Interviewer: The target is a DUF3168 domain-containing protein: MTGRQAFAHDAVLALASDGDDRVPGGEITVALCGSWSHEPPCPLAPHHTGARRSGAELTLRLLFAAAPGDEARVRALIEEALARGEGADPNGVRTSWRLLRAGPSPVRPEERDHAEHLLRS

The starting minibinder is: MKKIIMEIYVYGLMAFVFIRVYDDEGEKLYTKPKPTELLKESPELYVKWVLKEEGLDKLGYPVEASIYNQ

Designer: Every structure and binding outcome here comes from computational prediction rather than measurement.

Interviewer: The first mutant is Y9V/T31N. Binder Y9 hydrogen-bonds to target R22 and rests on P90, while binder T31 pairs its backbone with target T49. What happens?

Designer: It comes out behind in the prediction, with no reliable placement on the target. Valine lacks tyrosine's reach and hydroxyl, and asparagine suits strands less well than threonine, so either replacement could be responsible.

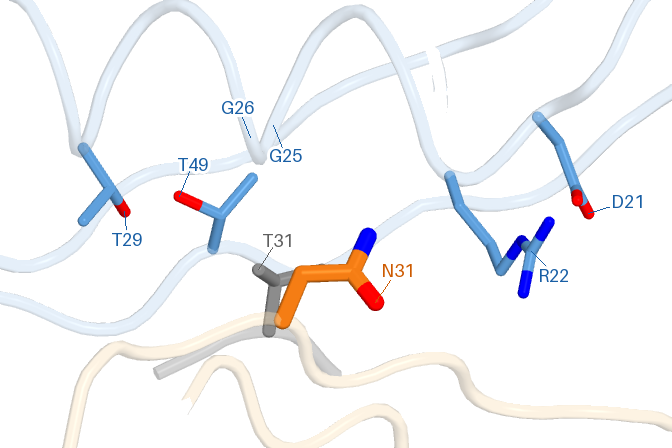
T31N near target D21, R22, G25, G26, T29 and T49, with the old side chain gray, the new one orange and target residues blue. These views use one predicted model apiece and draw its polar contacts as dashes; the discussion ignores those that don't recur across predictions.

Interviewer: And F16E/L29I? Binder F16 lies against target T29, V30 and W36. Binder L29 touches target D21, R22 and A51, and shares a backbone hydrogen bond with A51.

Designer: The pair is computed to be unfavorable, and no convincing complex forms. Burying a carboxylate against a largely nonpolar patch is probably costly, though isoleucine's branching may also interfere.

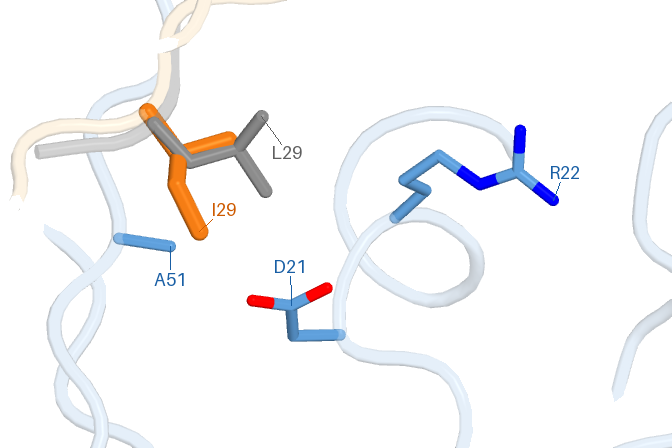
L29I beside target D21, R22 and A51.

Interviewer: In the binder's second helix, the E53 backbone hydrogen-bonds to target H117. How does E53S fare?

Designer: It is predicted to be tolerated, without gain, so the parent sequence stays. Serine only grazes H117, and binder P33 loses contact with target W36. Neither interaction seems essential.

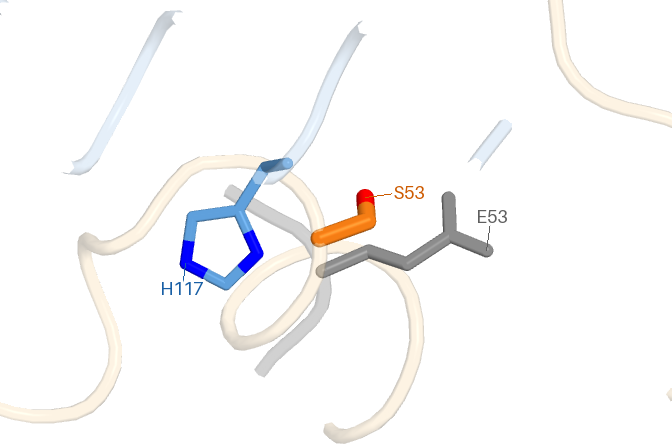
E53S next to target H117.

Interviewer: What about F16Y alone, on the second strand facing target T29, V30 and W36?

Designer: That replacement is predicted to be damaging, and the binder's position becomes uncertain. Tyrosine adds only a hydroxyl, which suggests this patch has little room for extra length or polarity.

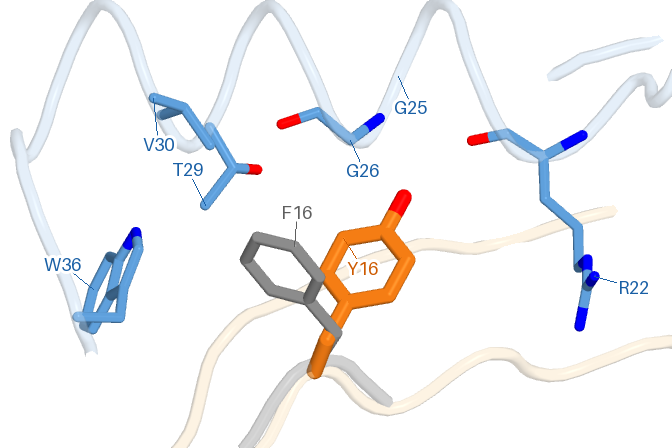
F16Y among target R22, G25, G26, T29, V30 and W36.

Interviewer: Binder E54 hydrogen-bonds to target H48 and, through its backbone, to H114. What does E54K do?

Designer: In the prediction it falls behind the parent sequence. There is no dependable arrangement to inspect, but lysine cannot accept a hydrogen bond as glutamate does, and its positive charge may suit these histidines poorly.

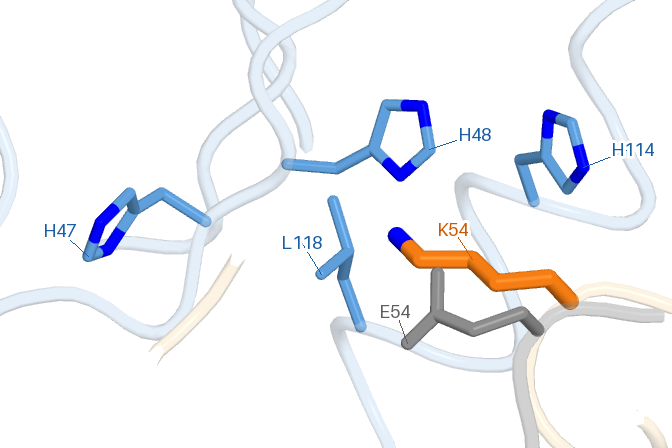
E54K with target H47, H48, H114 and L118.

Interviewer: Take L29E/Q70W. The leucine sits against target D21, R22 and A51, and the binder's terminal glutamine just brushes target P90 and N91.

Designer: This mutant is computed to be unfavorable and finds no clear position on the target. Glutamate might be repelled by D21, but its effect cannot be separated from that of the bulky tryptophan.

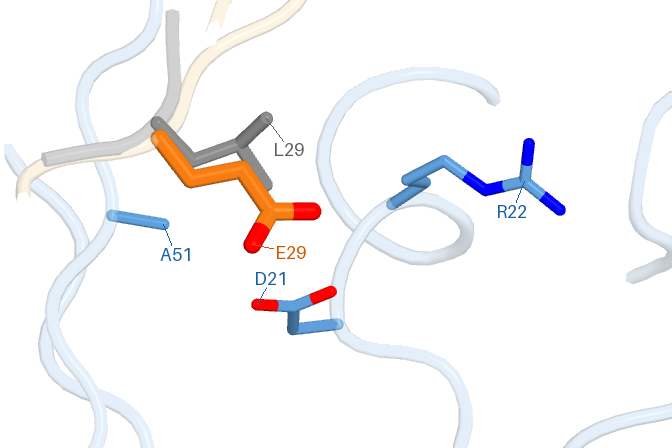
L29E beside target D21, R22 and A51.

Interviewer: K32, on the binder's third strand, makes only glancing contact with target H47 and L118. How about K32A?

Designer: It comes out far ahead in the prediction and becomes the parent sequence. Alanine settles against target H48, while binder E54 loses its backbone bond to target H114. Plausibly, removing a long, positive side chain lets this strand lie more comfortably beside the histidines.

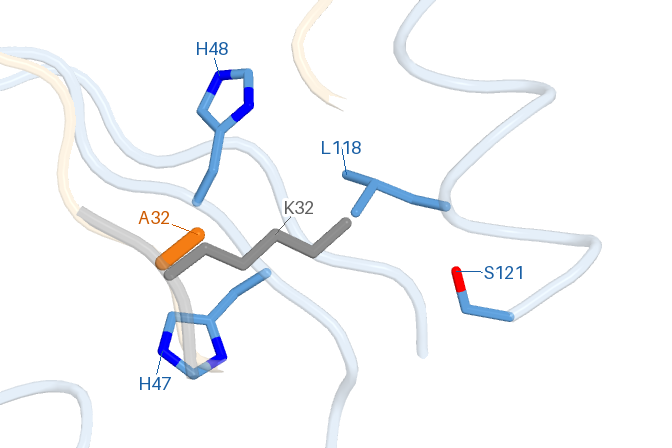
K32A near target H47, H48, L118 and S121.

Interviewer: In that background, binder M14 touches target W36 and P40. What comes of M14Y?

Designer: The prediction puts the two about level, and methionine stays. Tyrosine keeps P40 but gives up W36, so this position appears to allow some variation in shape.

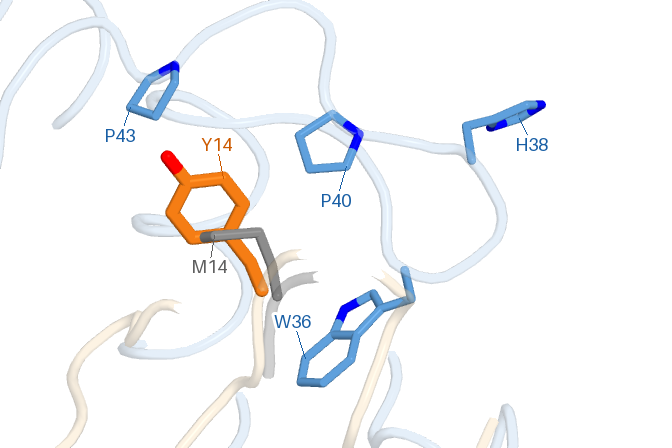
M14Y with target W36, H38, P40 and P43.

Interviewer: E7, on the binder's first strand, forms a salt bridge with target R22. And E7D?

Designer: It is predicted to be damaging. Aspartate holds no consistent contact with the target. It has the same charge but is one methylene shorter, probably too short to reach the arginine.

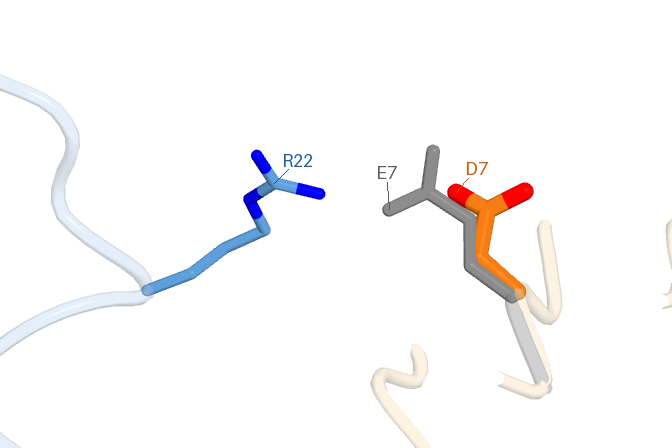
E7D opposite target R22.

Interviewer: Next is L29M/P35V. Binder L29 meets target D21, R22 and A51, and binder P35 leans on target P40.

Designer: Together they are computed to be strongly unfavorable. Methionine keeps D21 and A51, including the backbone bond, but loses R22, and binder K28 comes away from target R52. Valine touches target P40 and P41. Either leucine's shape or proline's rigidity could be what is missed.

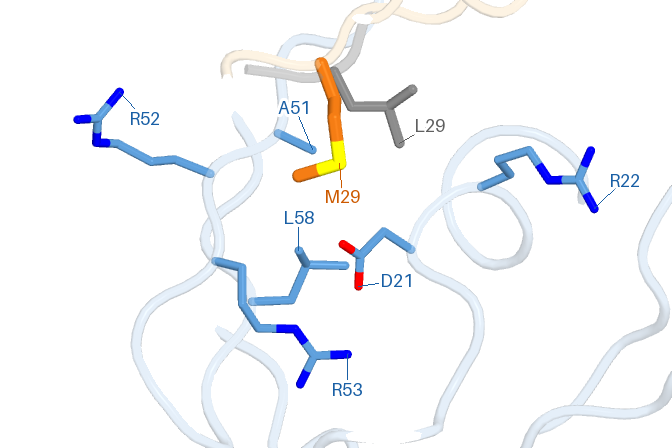
L29M among target D21, R22, A51, R52, R53 and L58.

Interviewer: Binder R20 makes a salt bridge to target D21, while lying near the like charge of target R22. What does R20K give?

Designer: A mutant that comes out behind in the prediction. Lysine has no lasting target contact, and binder M14 loses target P40. Arginine's longer reach and broad guanidinium group likely hold the aspartate better.

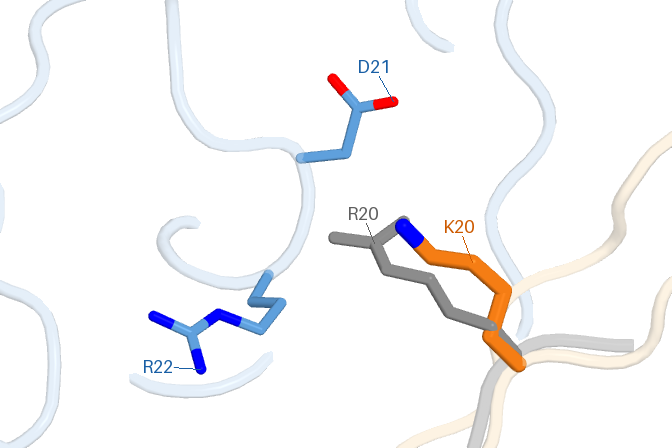
R20K near target D21 and R22.

Interviewer: Y22, on the binder's second strand, has no persistent contact with the target. What about Y22I?

Designer: It is predicted to be advantageous and joins K32A in the parent sequence. Isoleucine makes no steady contact either, but binder Q70 gains a hydrogen bond to the backbone of target P90. Binder R20, E27 and K28 also no longer sit close to the like charges of target R22, D21 and R52, respectively. A strand-favoring residue may subtly adjust the sheet, though direct contacts do not explain the gain.

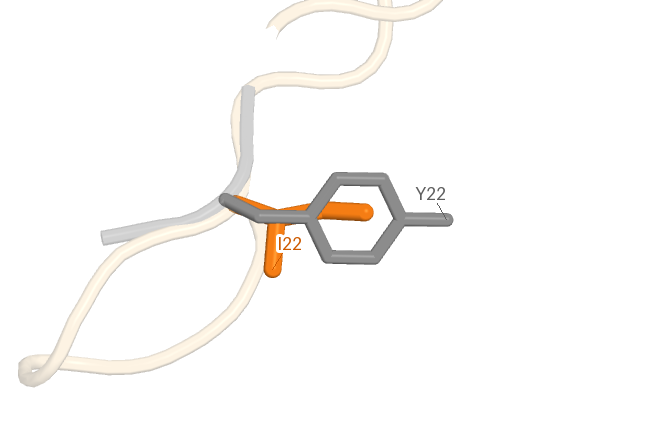
Y22I, with no target residue near enough to draw.

Interviewer: Binder A32 now only skims target H47 and H48, and binder E54 hydrogen-bonds to H48. How does A32I/E54F compare?

Designer: The pair is predicted to be tolerated, with no advantage, and is not kept. Both new side chains rest on H48, and phenylalanine also reaches target H114, while binder Q70 loses its bond to target P90. Nonpolar packing may make up for the lost hydrogen bonds.

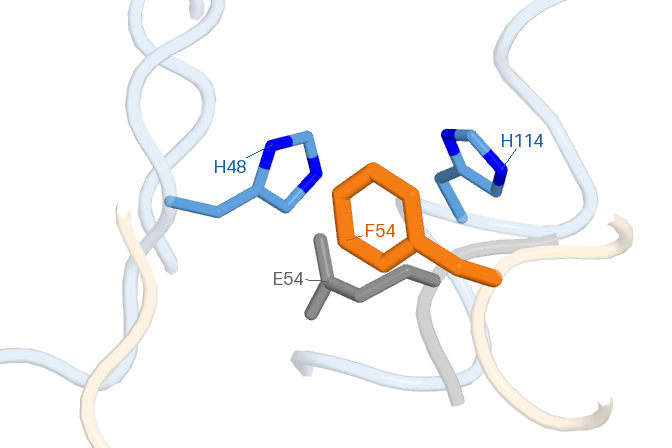
E54F beside target H48 and H114.

Interviewer: The ring of binder F18 lies against target R22 and P90. What happens with F18E?

Designer: It lands far behind in the prediction, without a credible bound arrangement. Although glutamate could in principle pair with arginine, this site seems to need a broad nonpolar face against the arginine and proline.

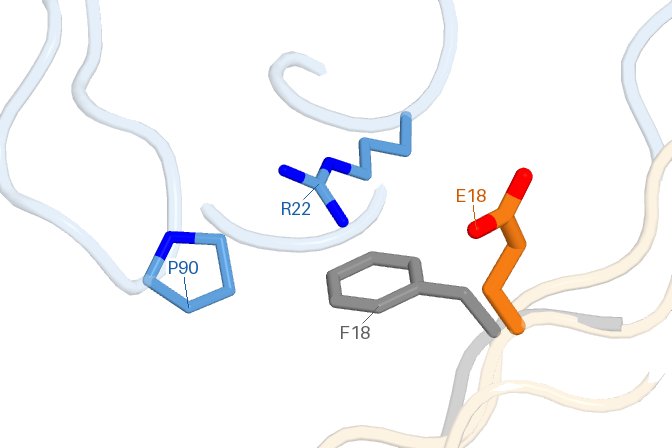
F18E with target R22 and P90.

Interviewer: What does E54K do in the current parent sequence, where the glutamate bonds only to target H48?

Designer: Here it is predicted to be severely damaging, and again the binder cannot be placed reliably. Since phenylalanine is accepted alongside A32I, the trouble is more likely the positive charge than the missing hydrogen bond alone.

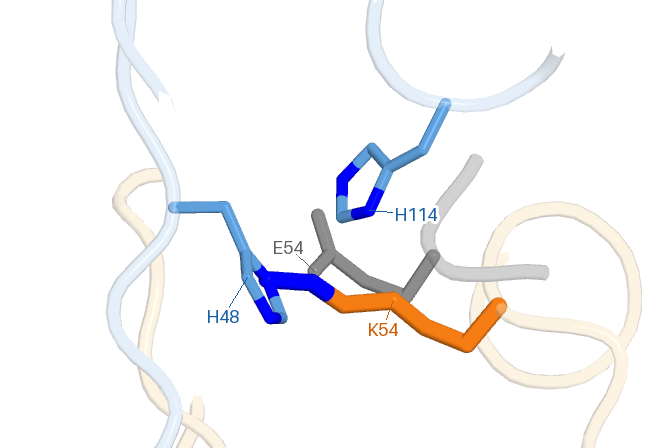
E54K next to target H48 and H114.

Interviewer: Consider F16L/T31S. Binder F16 now contacts target G26, T29, V30 and W36. Binder T31 touches target G25 and pairs with the backbone of T49.

Designer: This mutant is computed to be favorable, and both replacements enter the parent sequence. Leucine retains T29 and W36, and serine retains the backbone bond, while the other contacts drop away. Smaller side chains may fit more easily against the target's helix, but neither can be credited alone.

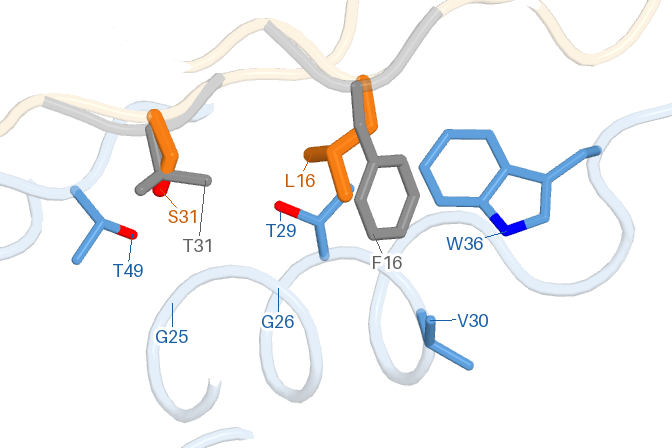
F16L/T31S facing target G25, G26, T29, V30, W36 and T49.

Interviewer: With that leucine against target T29 and W36, what about L16R?

Designer: The prediction puts it far behind. Arginine touches target W36 and P90 but leaves T29. Binder P33 loses target C33, and binder K28 comes near the like charge of target R52. As with glutamate and tyrosine, a polar group seems poorly suited to this patch.

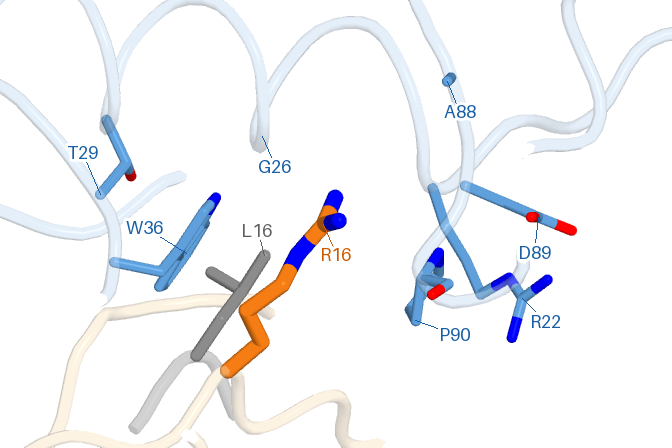
L16R among target R22, G26, T29, W36, A88, D89 and P90.

Interviewer: Y30, on the binder's third strand, covers target H48 and G50. And Y30V?

Designer: It is computed to be about neutral, so tyrosine remains. Valine keeps only H48, while binder K28 and P33 gain contacts with target R52 and W36, respectively, which may offset the loss.

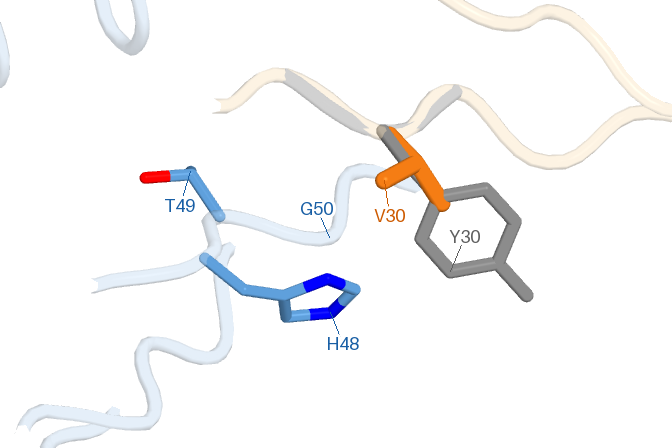
Y30V beside target H48, T49 and G50.

Interviewer: Which design ranks highest overall?

Designer: F16L/Y22I/T31S/K32A, which comes out far ahead of the start in the prediction and has a confidently modelled interface: MKKIIMEIYVYGLMALVFIRVIDDEGEKLYSAPKPTELLKESPELYVKWVLKEEGLDKLGYPVEASIYNQ

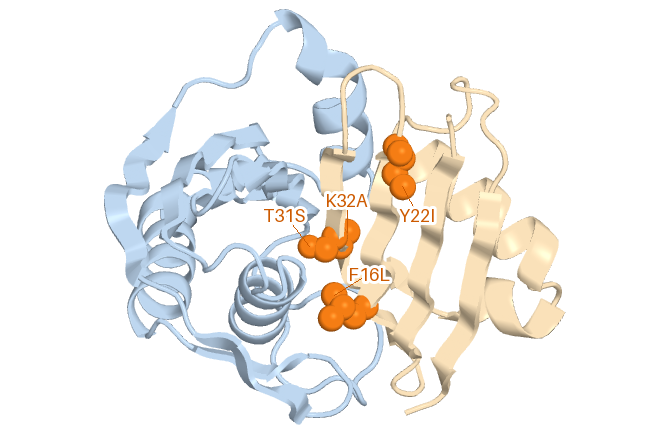
The whole final complex, with the target pale blue, the binder pale orange and side chains that differ from the start as orange spheres.

Interviewer: What does this target want from a binder?

Designer: The predictions favor a strand that pairs, through the backbone of binder positions 29 and 31, with target A51 and T49. Leucine at 29 and serine or threonine at 31 fit, although replacements there only appear in double mutants. Around target R22 and P90, they favor binder E7 for its salt bridge and the rings of Y9 and F18, with binder R20 reaching target D21.

Target T29 and W36 appear to want a nonpolar side chain at binder position 16, with Y11, M14 and P33 extending the binder's packing. Near target H48, alanine at binder position 32 is strongly preferred to lysine, and glutamate serves at 54. Away from direct contact, isoleucine is preferred to tyrosine at binder position 22, while 14, 30 and 53 allow some latitude.

The predictions argue against lysine at 32 or 54, polar or charged groups at 16, glutamate at 18, and shortening the salt-bridging side chains at 7 and 20, even when their charge is preserved.